The binder covers a patch of strands and loops, rich in lysine and arginine, on its target, a YlxR domain-containing protein. All structures and effects on binding described here are computed, and none has been measured.

Target sequence: MKKKKKVPERKCVITNEMKPKKDLIRIVRNKEGEVFVDETGKKNGRGAYLSKDKSVIEQARKTGILNKTLNAEISPTIYDELEALVEGD

Starting minibinder, 92 residues: HESMEEILQELYDFLEYYYRQIRRRNRRIARRLRRLLRILRHILRSGGRDAAAIYELIDALQALMPSEAVDEVFEKIDRFLDKLDDAIEEEY

Folding the sequences together gives this model.
């Protein structure tokens, strides 16, 4: 009987649900104040997580939750990148 | 090379220090820190092997990270979260 391995989890800032990190997209603000979509999880900085879900990304755009969470202005291109990742581009 | 227990102890020491810095300035954060410290003490008594309590800790750490804390604190907490992730993948 094989034992189920535990995996790292984070909370999505929109849904407030804990999910495996692989099911989330990380957005990071580095110490210079630059904001990136962090597909590897390796970028240093302050991170926030969103579910890989188009409606979640649209709610983040509308509410500005990332601006508050990351204490930064979020370029519209960040949201376009996030939507592209969910659509499988 | 850090064990889960070593990571948790370092996190405890950091959060205790931060609590002392802010407890008179922000009661909401102070209350959340006291809860975090209690969770950490509980996990440390179990040798760091209670996965459900570790996920509870991660959730509580993420809740602390809203815009109310200074950037340096967030960066350190994110580094601790990364260390916790590595420890989870390695032994759990």
């Amino acid at each position: 009987m094989k034992k189920k391995k535990k995996v790292p989890e984070r909370k999505c800032v929109i849904t407030n649900e804990m999910k495996p990190k692989k099911d989330l997209i990380r957005i990071v603000r580095n110490k210079e104040g630059e904001v990136f979509v962090d597909e590897t999880g390796k970028k240093n900085g302050r991170g926030a997580y969103l579910s890989k879900d188009k409606s979640v990304i649209e709610q983040a755009r509308k509410t500005g939750i990332l601006n508050k969470t990351l204490n930064a202005e979020i370029s519209p291109t960040i949201y376009d990148e996030l939507e592209a990742l969910v659509e499988g581009d | 090379h850090e064990s889960m227990e070593e990571i948790l102890q370092e996190l405890y020491d950091f959060l205790e220090y931060y609590y002392r810095q802010i407890r008179r300035r922000n009661r909401r954060i102070a209350r959340r820190l006291r809860r975090l410290l209690r969770i950490l003490r509980h996990i440390l008594r179990s040798g760091g092997r209670d996965a459900a309590a570790i996920y509870e800790l991660i959730d509580a750490l993420q809740a602390l990270m809203p815009s109310e804390a200074v950037d340096e604190v967030f960066e350190k907490i994110d580094r601790f979260l990364d260390k916790l992730d590595d420890a989870i993948e390695e032994e759990y």

The binder meets this surface with its third and fourth helices. The third lies against the target's V7, E9, R10, K11 and M18. The fourth runs from the target's R29 and R46 at one end to its K6, P8, R10 and K21 toward the other. Every change is made in the binder, on the best design so far, which at first is the starting sequence.

## Design 1: Y55→M and P66→M

In the third helix, Y55 hydrogen-bonds to the backbone of the target's V7 and rests against its E9, while P66 only grazes the target's R46. Both become methionine, and the predicted effect on binding is unfavorable.

M55 still touches E9 but has no hydroxyl for the hydrogen bond, and M66 settles against the target's V13. The missing bond may matter, although the two changes cannot be separated here. Neither is kept.

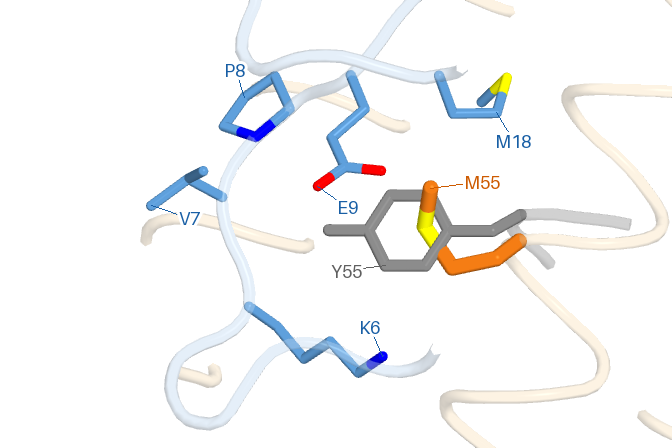
Y55→M near the target's V7 and E9, with the old side chain in gray, the new one in orange and target residues in blue. In every panel, a dashed line is a polar contact in that particular model; some don't hold up in repeat predictions, and the text doesn't count them.

## Design 2: P66→M and E89→N

P66, at the edge of the target's R46, again becomes methionine. E89, which lies against the target's P8 from the fourth helix, becomes asparagine. The pair is predicted to be strongly unfavorable.

No reliable placement of the binder emerges, so there are no contacts to explain the result. Both changes are dropped.

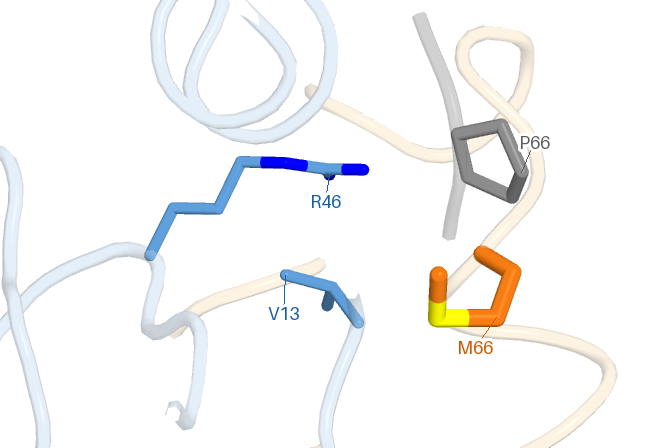
P66→M, shown with the target's V13 and R46.

## Design 3: E89→N

Now E89 alone, the neighbor of the target's P8, becomes asparagine. With this change, predicted binding is worse.

N89 only brushes the target's K5 and K6, and the binder shifts. Its Y55 and D59 leave their partners for the target's K6. Glutamate's reach and negative charge probably both suit this lysine-rich loop, so E89 stays.

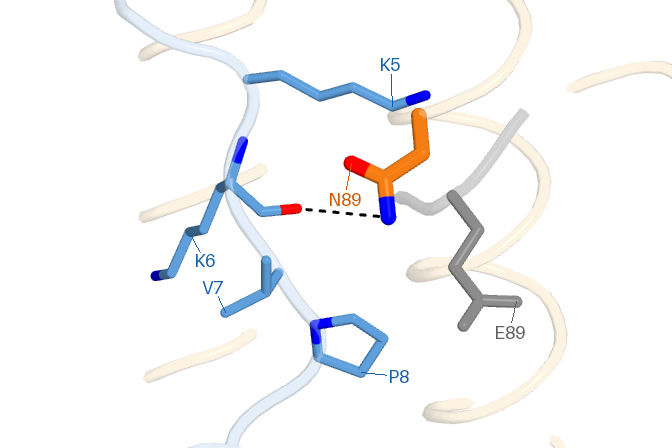
E89→N beside the target's K5, K6, V7 and P8.

## Design 4: D78→Y and E89→K

D78, in the fourth helix, lightly touches the target's R26 and G45 to G47, and E89 contacts its P8. They become tyrosine and lysine. Compared with the best design so far, the model gives looser binding.

Y78 lies against R26 and hydrogen-bonds to the backbone of the target's G41, while K89 keeps the P8 contact. However, the binder loses two acids and gains a base opposite a positive surface, which may outweigh the new contacts. The pair is discarded.

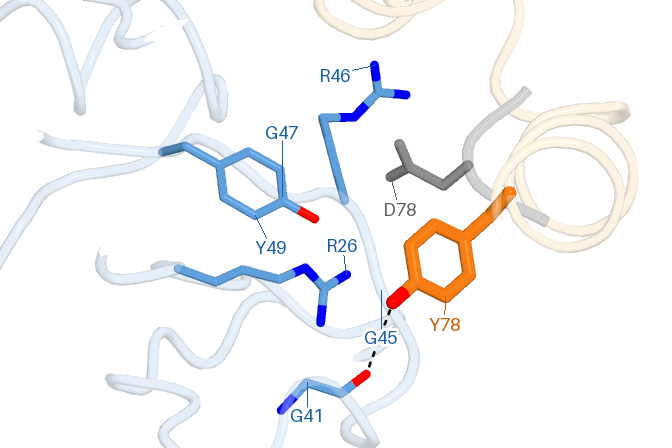
D78→Y, with the target's R26, G41 and G45 to G47.

## Design 5: Y55→D and D59→T

Aspartate replaces Y55, the partner of the target's V7 and E9. Threonine replaces D59, which forms a salt bridge with the target's K11. Binding drops, according to the model.

D55 pairs with the target's K6, but T59 finds no lasting partner. The new salt bridge apparently cannot make up for losing both the ring and the link to K11. Neither change is kept.

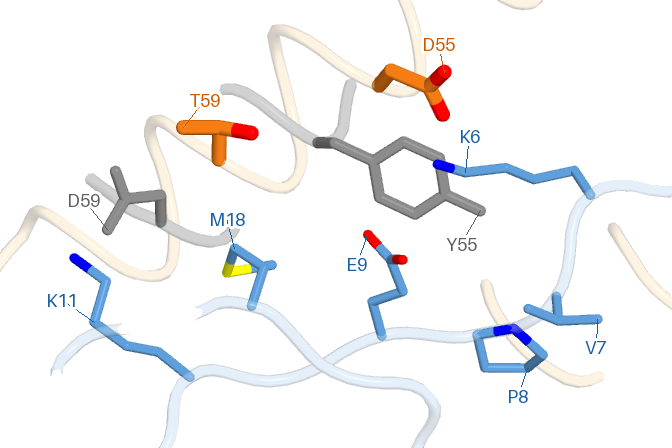
Y55→D and D59→T, with the target's K6, V7, E9 and K11.

## Design 6: Q62→I

Q62, in the third helix, lies against the target's R10 and K11 and hydrogen-bonds to the K11 backbone. It becomes isoleucine, and the predicted effect is about neutral.

I62 contacts the target's M18 instead. The binder shifts, with Y55 and D59 turning to the target's K6 and A69 forming a backbone hydrogen bond to the target's R46. These gains seem to balance the losses. With no advantage to the change, Q62 stays.

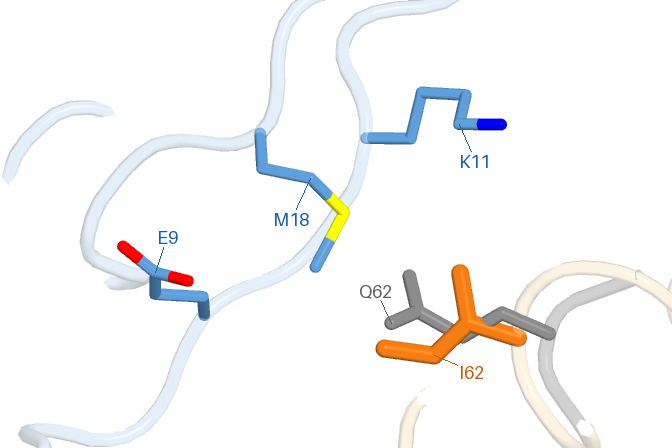
Q62→I near the target's E9, K11 and M18, with the old binder laid onto the new pose.

## Design 7: Q62→W and D71→W

Tryptophan replaces both Q62, which contacts the target's R10 and K11, and D71, which forms salt bridges from the fourth helix to the target's R29 and R46. The prediction for this pair is unfavorable.

The model cannot place the binder with confidence. Crowding by the large rings and loss of the acid are both plausible causes, but no contacts are available to check. The pair is dropped.

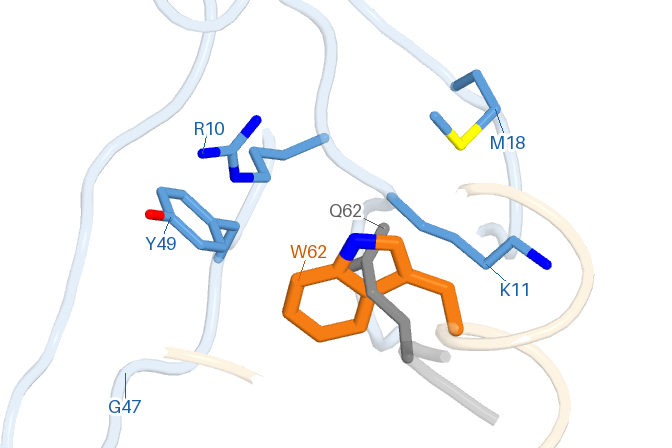
Q62→W, shown with the target's R10, K11, M18 and Y49.

## Design 8: D78→G and D85→E

D78, at the fringe of the target's R26 and R46, becomes glycine. D85, which touches the target's P8 and forms salt bridges with its R10 and K21, becomes glutamate. With these changes, predicted binding is far worse.

Again the binder has no dependable position. Glycine may weaken the fourth helix, or the longer acid may fit poorly between R10 and K21. Both aspartates are retained.

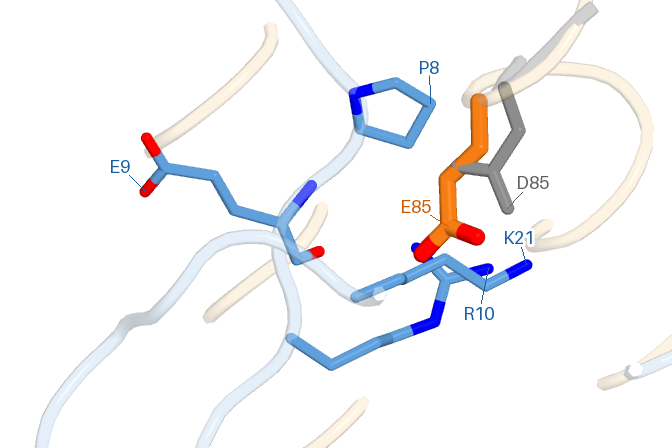
D85→E near the target's P8, R10 and K21, with the variant laid onto the earlier design's pose.

## Design 9: Y55→M

This time Y55, with its contacts to the target's V7 and E9, becomes methionine on its own. The model gives much looser binding than for the best design so far.

No trustworthy complex forms, and Y55 stays. The isolated change suggests that a flexible chain is a poor substitute for the ring. Why the loss is milder alongside P66→M in design 1 is unclear, though the contact of M66 with the target's V13 might compensate.

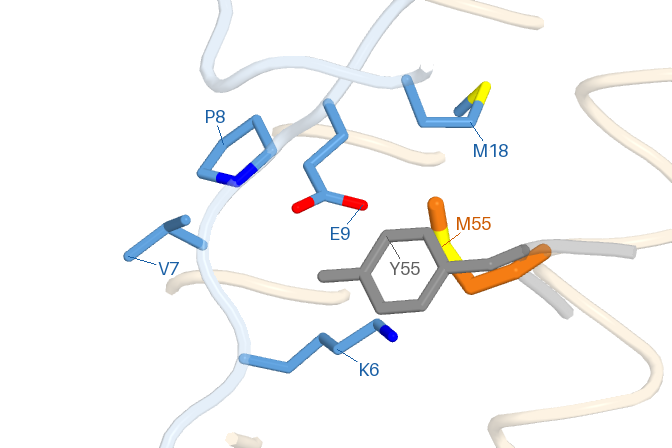
Y55→M, shown with the target's K6 to E9 and M18.

## Design 10: L36→A

L36 sits in the second helix and makes no lasting contact with the target. When it becomes alanine, predicted binding rises.

A36 does not engage the target either. Elsewhere, Y55 gains contact with the target's M18, and E75 forms a salt bridge with the target's K31. That bridge also appears in designs 1 and 4, so it is not enough to explain the gain. The effect is probably indirect, perhaps through how the binder's helices fit together. This becomes the best design so far.

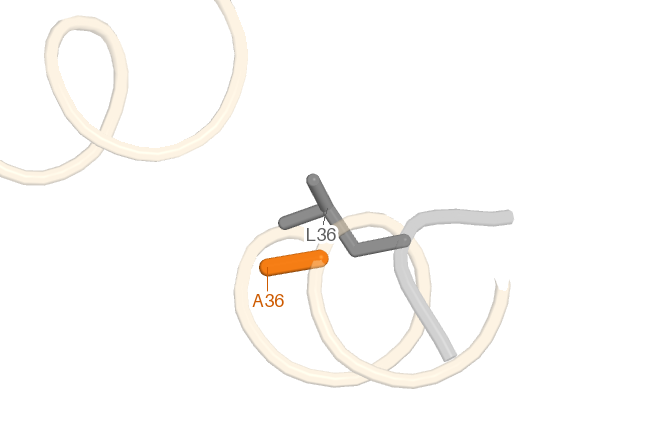
L36→A, with no target residue close enough to be drawn.

## Design 11: A51→E and E89→N

A51, in the third helix, just reaches the target's K6, and E89 rests on its P8. They become glutamate and asparagine. The predicted effect is strongly unfavorable.

E51 forms a salt bridge with K6 and N89 still touches P8, but the binder's Y55, D59 and I88 lose packing against the target's M18, K11 and K6, respectively. Design 3 makes E89→N a suspect, though E51 may contribute. Neither is kept.

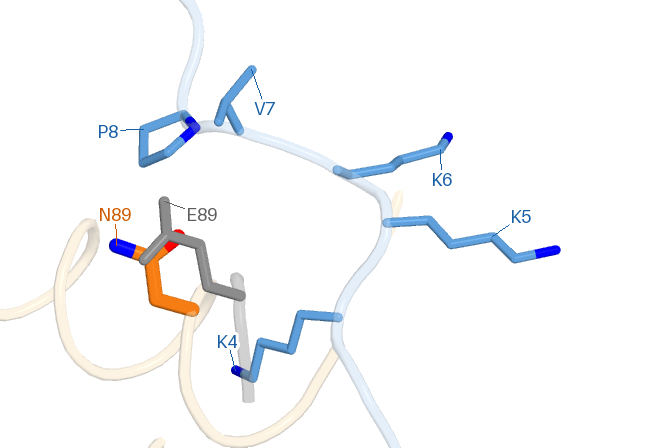
E89→N beside the target's K4 to P8.

## Design 12: A63→D and E68→I

Neither A63, in the third helix, nor E68, in the following loop, has a steady partner on the target. They become aspartate and isoleucine, and the prediction is strongly favorable.

D63 forms a salt bridge with the target's K11, adding an acid one helical turn from D59. I68 hydrogen-bonds to the target's R46 through its backbone, so its side chain may help by shaping the loop. Either change could account for the gain, and both are carried forward.

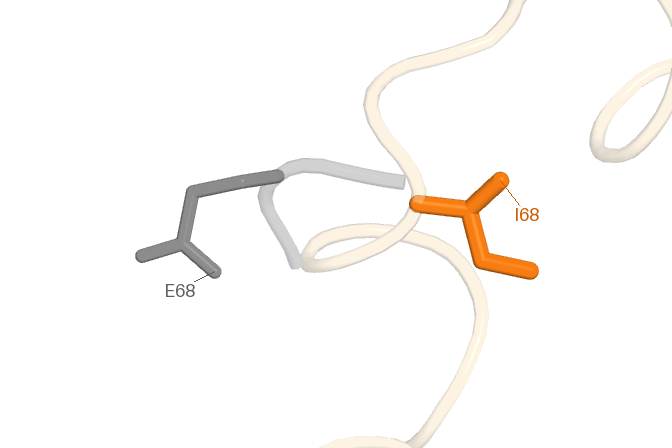
E68→I, with the old binder laid onto the new pose and no target residue close enough to be drawn.

## Design 13: Y55→F and D63→N

Phenylalanine removes the hydroxyl of Y55, which bonds to the backbone of the target's V7. Asparagine removes the charge of D63, which pairs with the target's K11. With both changes, predicted binding is essentially unaffected.

F55 lies against the target's K6 and E9, and N63 hydrogen-bonds to K11. Set beside the methionine and aspartate variants, this suggests that the ring matters more than the hydroxyl at 55. At 63, a neutral polar partner seems adequate. The best design so far is unchanged.

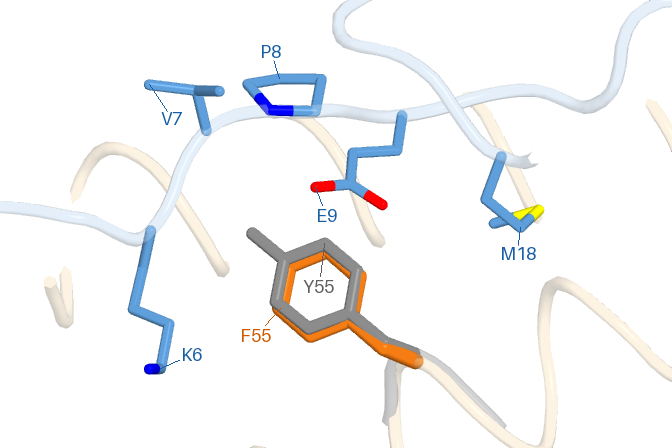
Y55→F, shown with the target's K6, V7 and E9.

## Design 14: Q62→M and D82→W

Q62 currently touches the target's K11 and bonds to its backbone, while D82, in the fourth helix, pairs with the target's R10. They become methionine and tryptophan. Predicted binding is about equivalent to that of the best design so far.

M62 nestles against the target's R10, K11 and Y49, whereas W82 only skims R10 and nearby residues. Added packing may offset the lost polar bonds. Neither change is adopted.

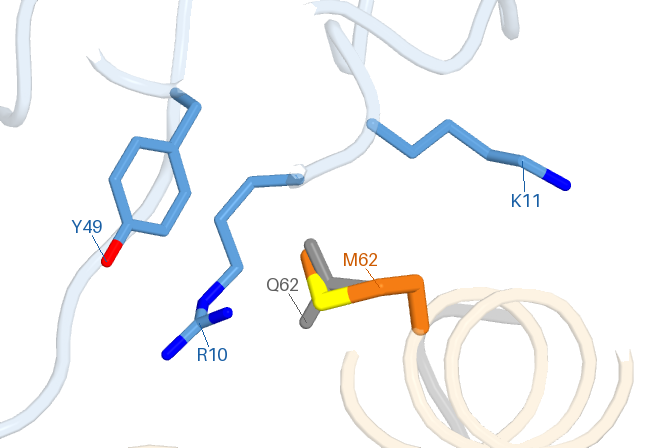
Q62→M among the target's R10, K11 and Y49.

## Design 15: D63→V and F74→E

D63, paired with the target's K11, becomes valine. F74, which lies against the target's R46 and G47 from the fourth helix, becomes glutamate. Binding drops sharply in the model.

E74 forms a salt bridge with R46, but V63 has no steady partner, and the binder shifts, taking Y55 away from the target's V7 and E9. Losing the polar group at 63, the ring at 74 or both probably costs more than the bridge returns. The pair is discarded.

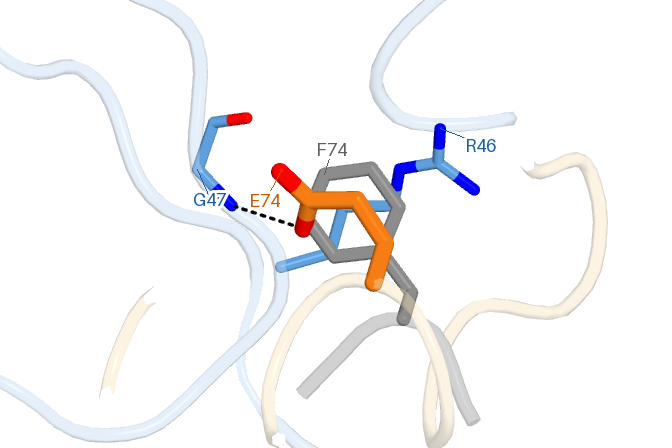
F74→E beside the target's R46 and G47.

## Design 16: F74→Y and Y92→L

F74, against the target's R46 and G47, becomes tyrosine. Y92, the binder's last residue, only grazes the target's K6 and becomes leucine. The predicted effect is favorable.

Y74 stays against R46 and adds a hydrogen bond to the G47 backbone, while L92 makes closer contact with K6. The binder's D71 loses its salt bridge to the target's R29. An added hydroxyl on a preserved ring and a better fit at the tail could each explain the gain. Both changes are kept.

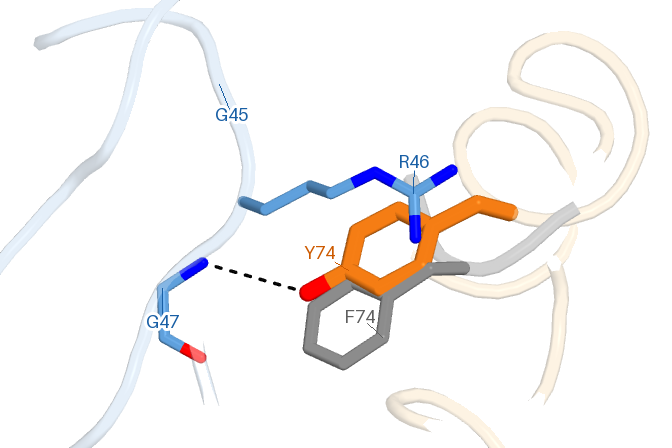
F74→Y beside the target's G45, R46 and G47.

## What the target asks of a binder

Design 16 is the best overall, with a confidently modelled interface and far better predicted binding than the start. It carries L36→A, A63→D, E68→I, F74→Y and Y92→L.

Final sequence: HESMEEILQELYDFLEYYYRQIRRRNRRIARRLRRALRILRHILRSGGRDAAAIYELIDALQDLMPSIAVDEVYEKIDRFLDKLDDAIEEEL

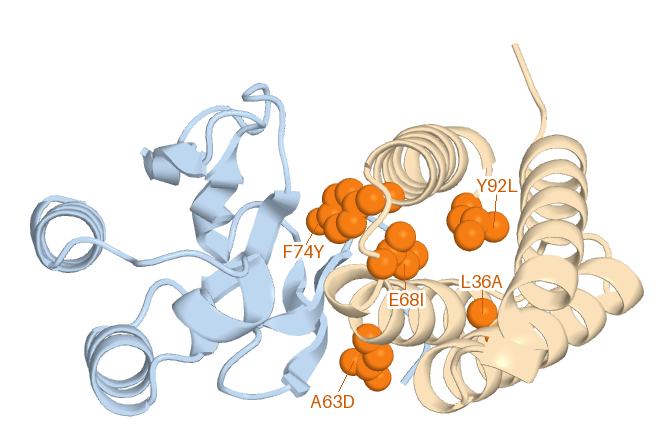
The final complex, with the target in pale blue, the binder in pale orange and side chains that differ from the start as orange spheres.

The predictions favor acids facing the target's basic residues: D59 and D63 at its K11, D71 at its R46, and D85 at its R10 and K21. Asparagine also appears workable at 63, and glutamate remains preferred at 89, beside the target's P8.

They also favor aromatic rings at 55, over the target's E9 and M18, and at 74, against its R46, where tyrosine can bond to the neighboring backbone. The binder's loop at 68 and 69 holds R46 through backbone hydrogen bonds, while I58 covers M18 and I88 and L92 meet the target's K6. Position 62 tolerates glutamine, isoleucine or methionine, and alanine is favored over leucine at 36, away from the interface.

The predictions argue against giving up the ring at 55 or putting asparagine at 89. With less certainty, since these changes come in pairs, they also discourage replacing the acids at 59, 71 and 78, lengthening D85, or using valine at 63 or lysine at 89. Even on this positive surface, a new salt bridge is no guarantee: the designs that add acids at 51, 55 or 74 each gain one, lose other contacts, and are predicted to bind less well.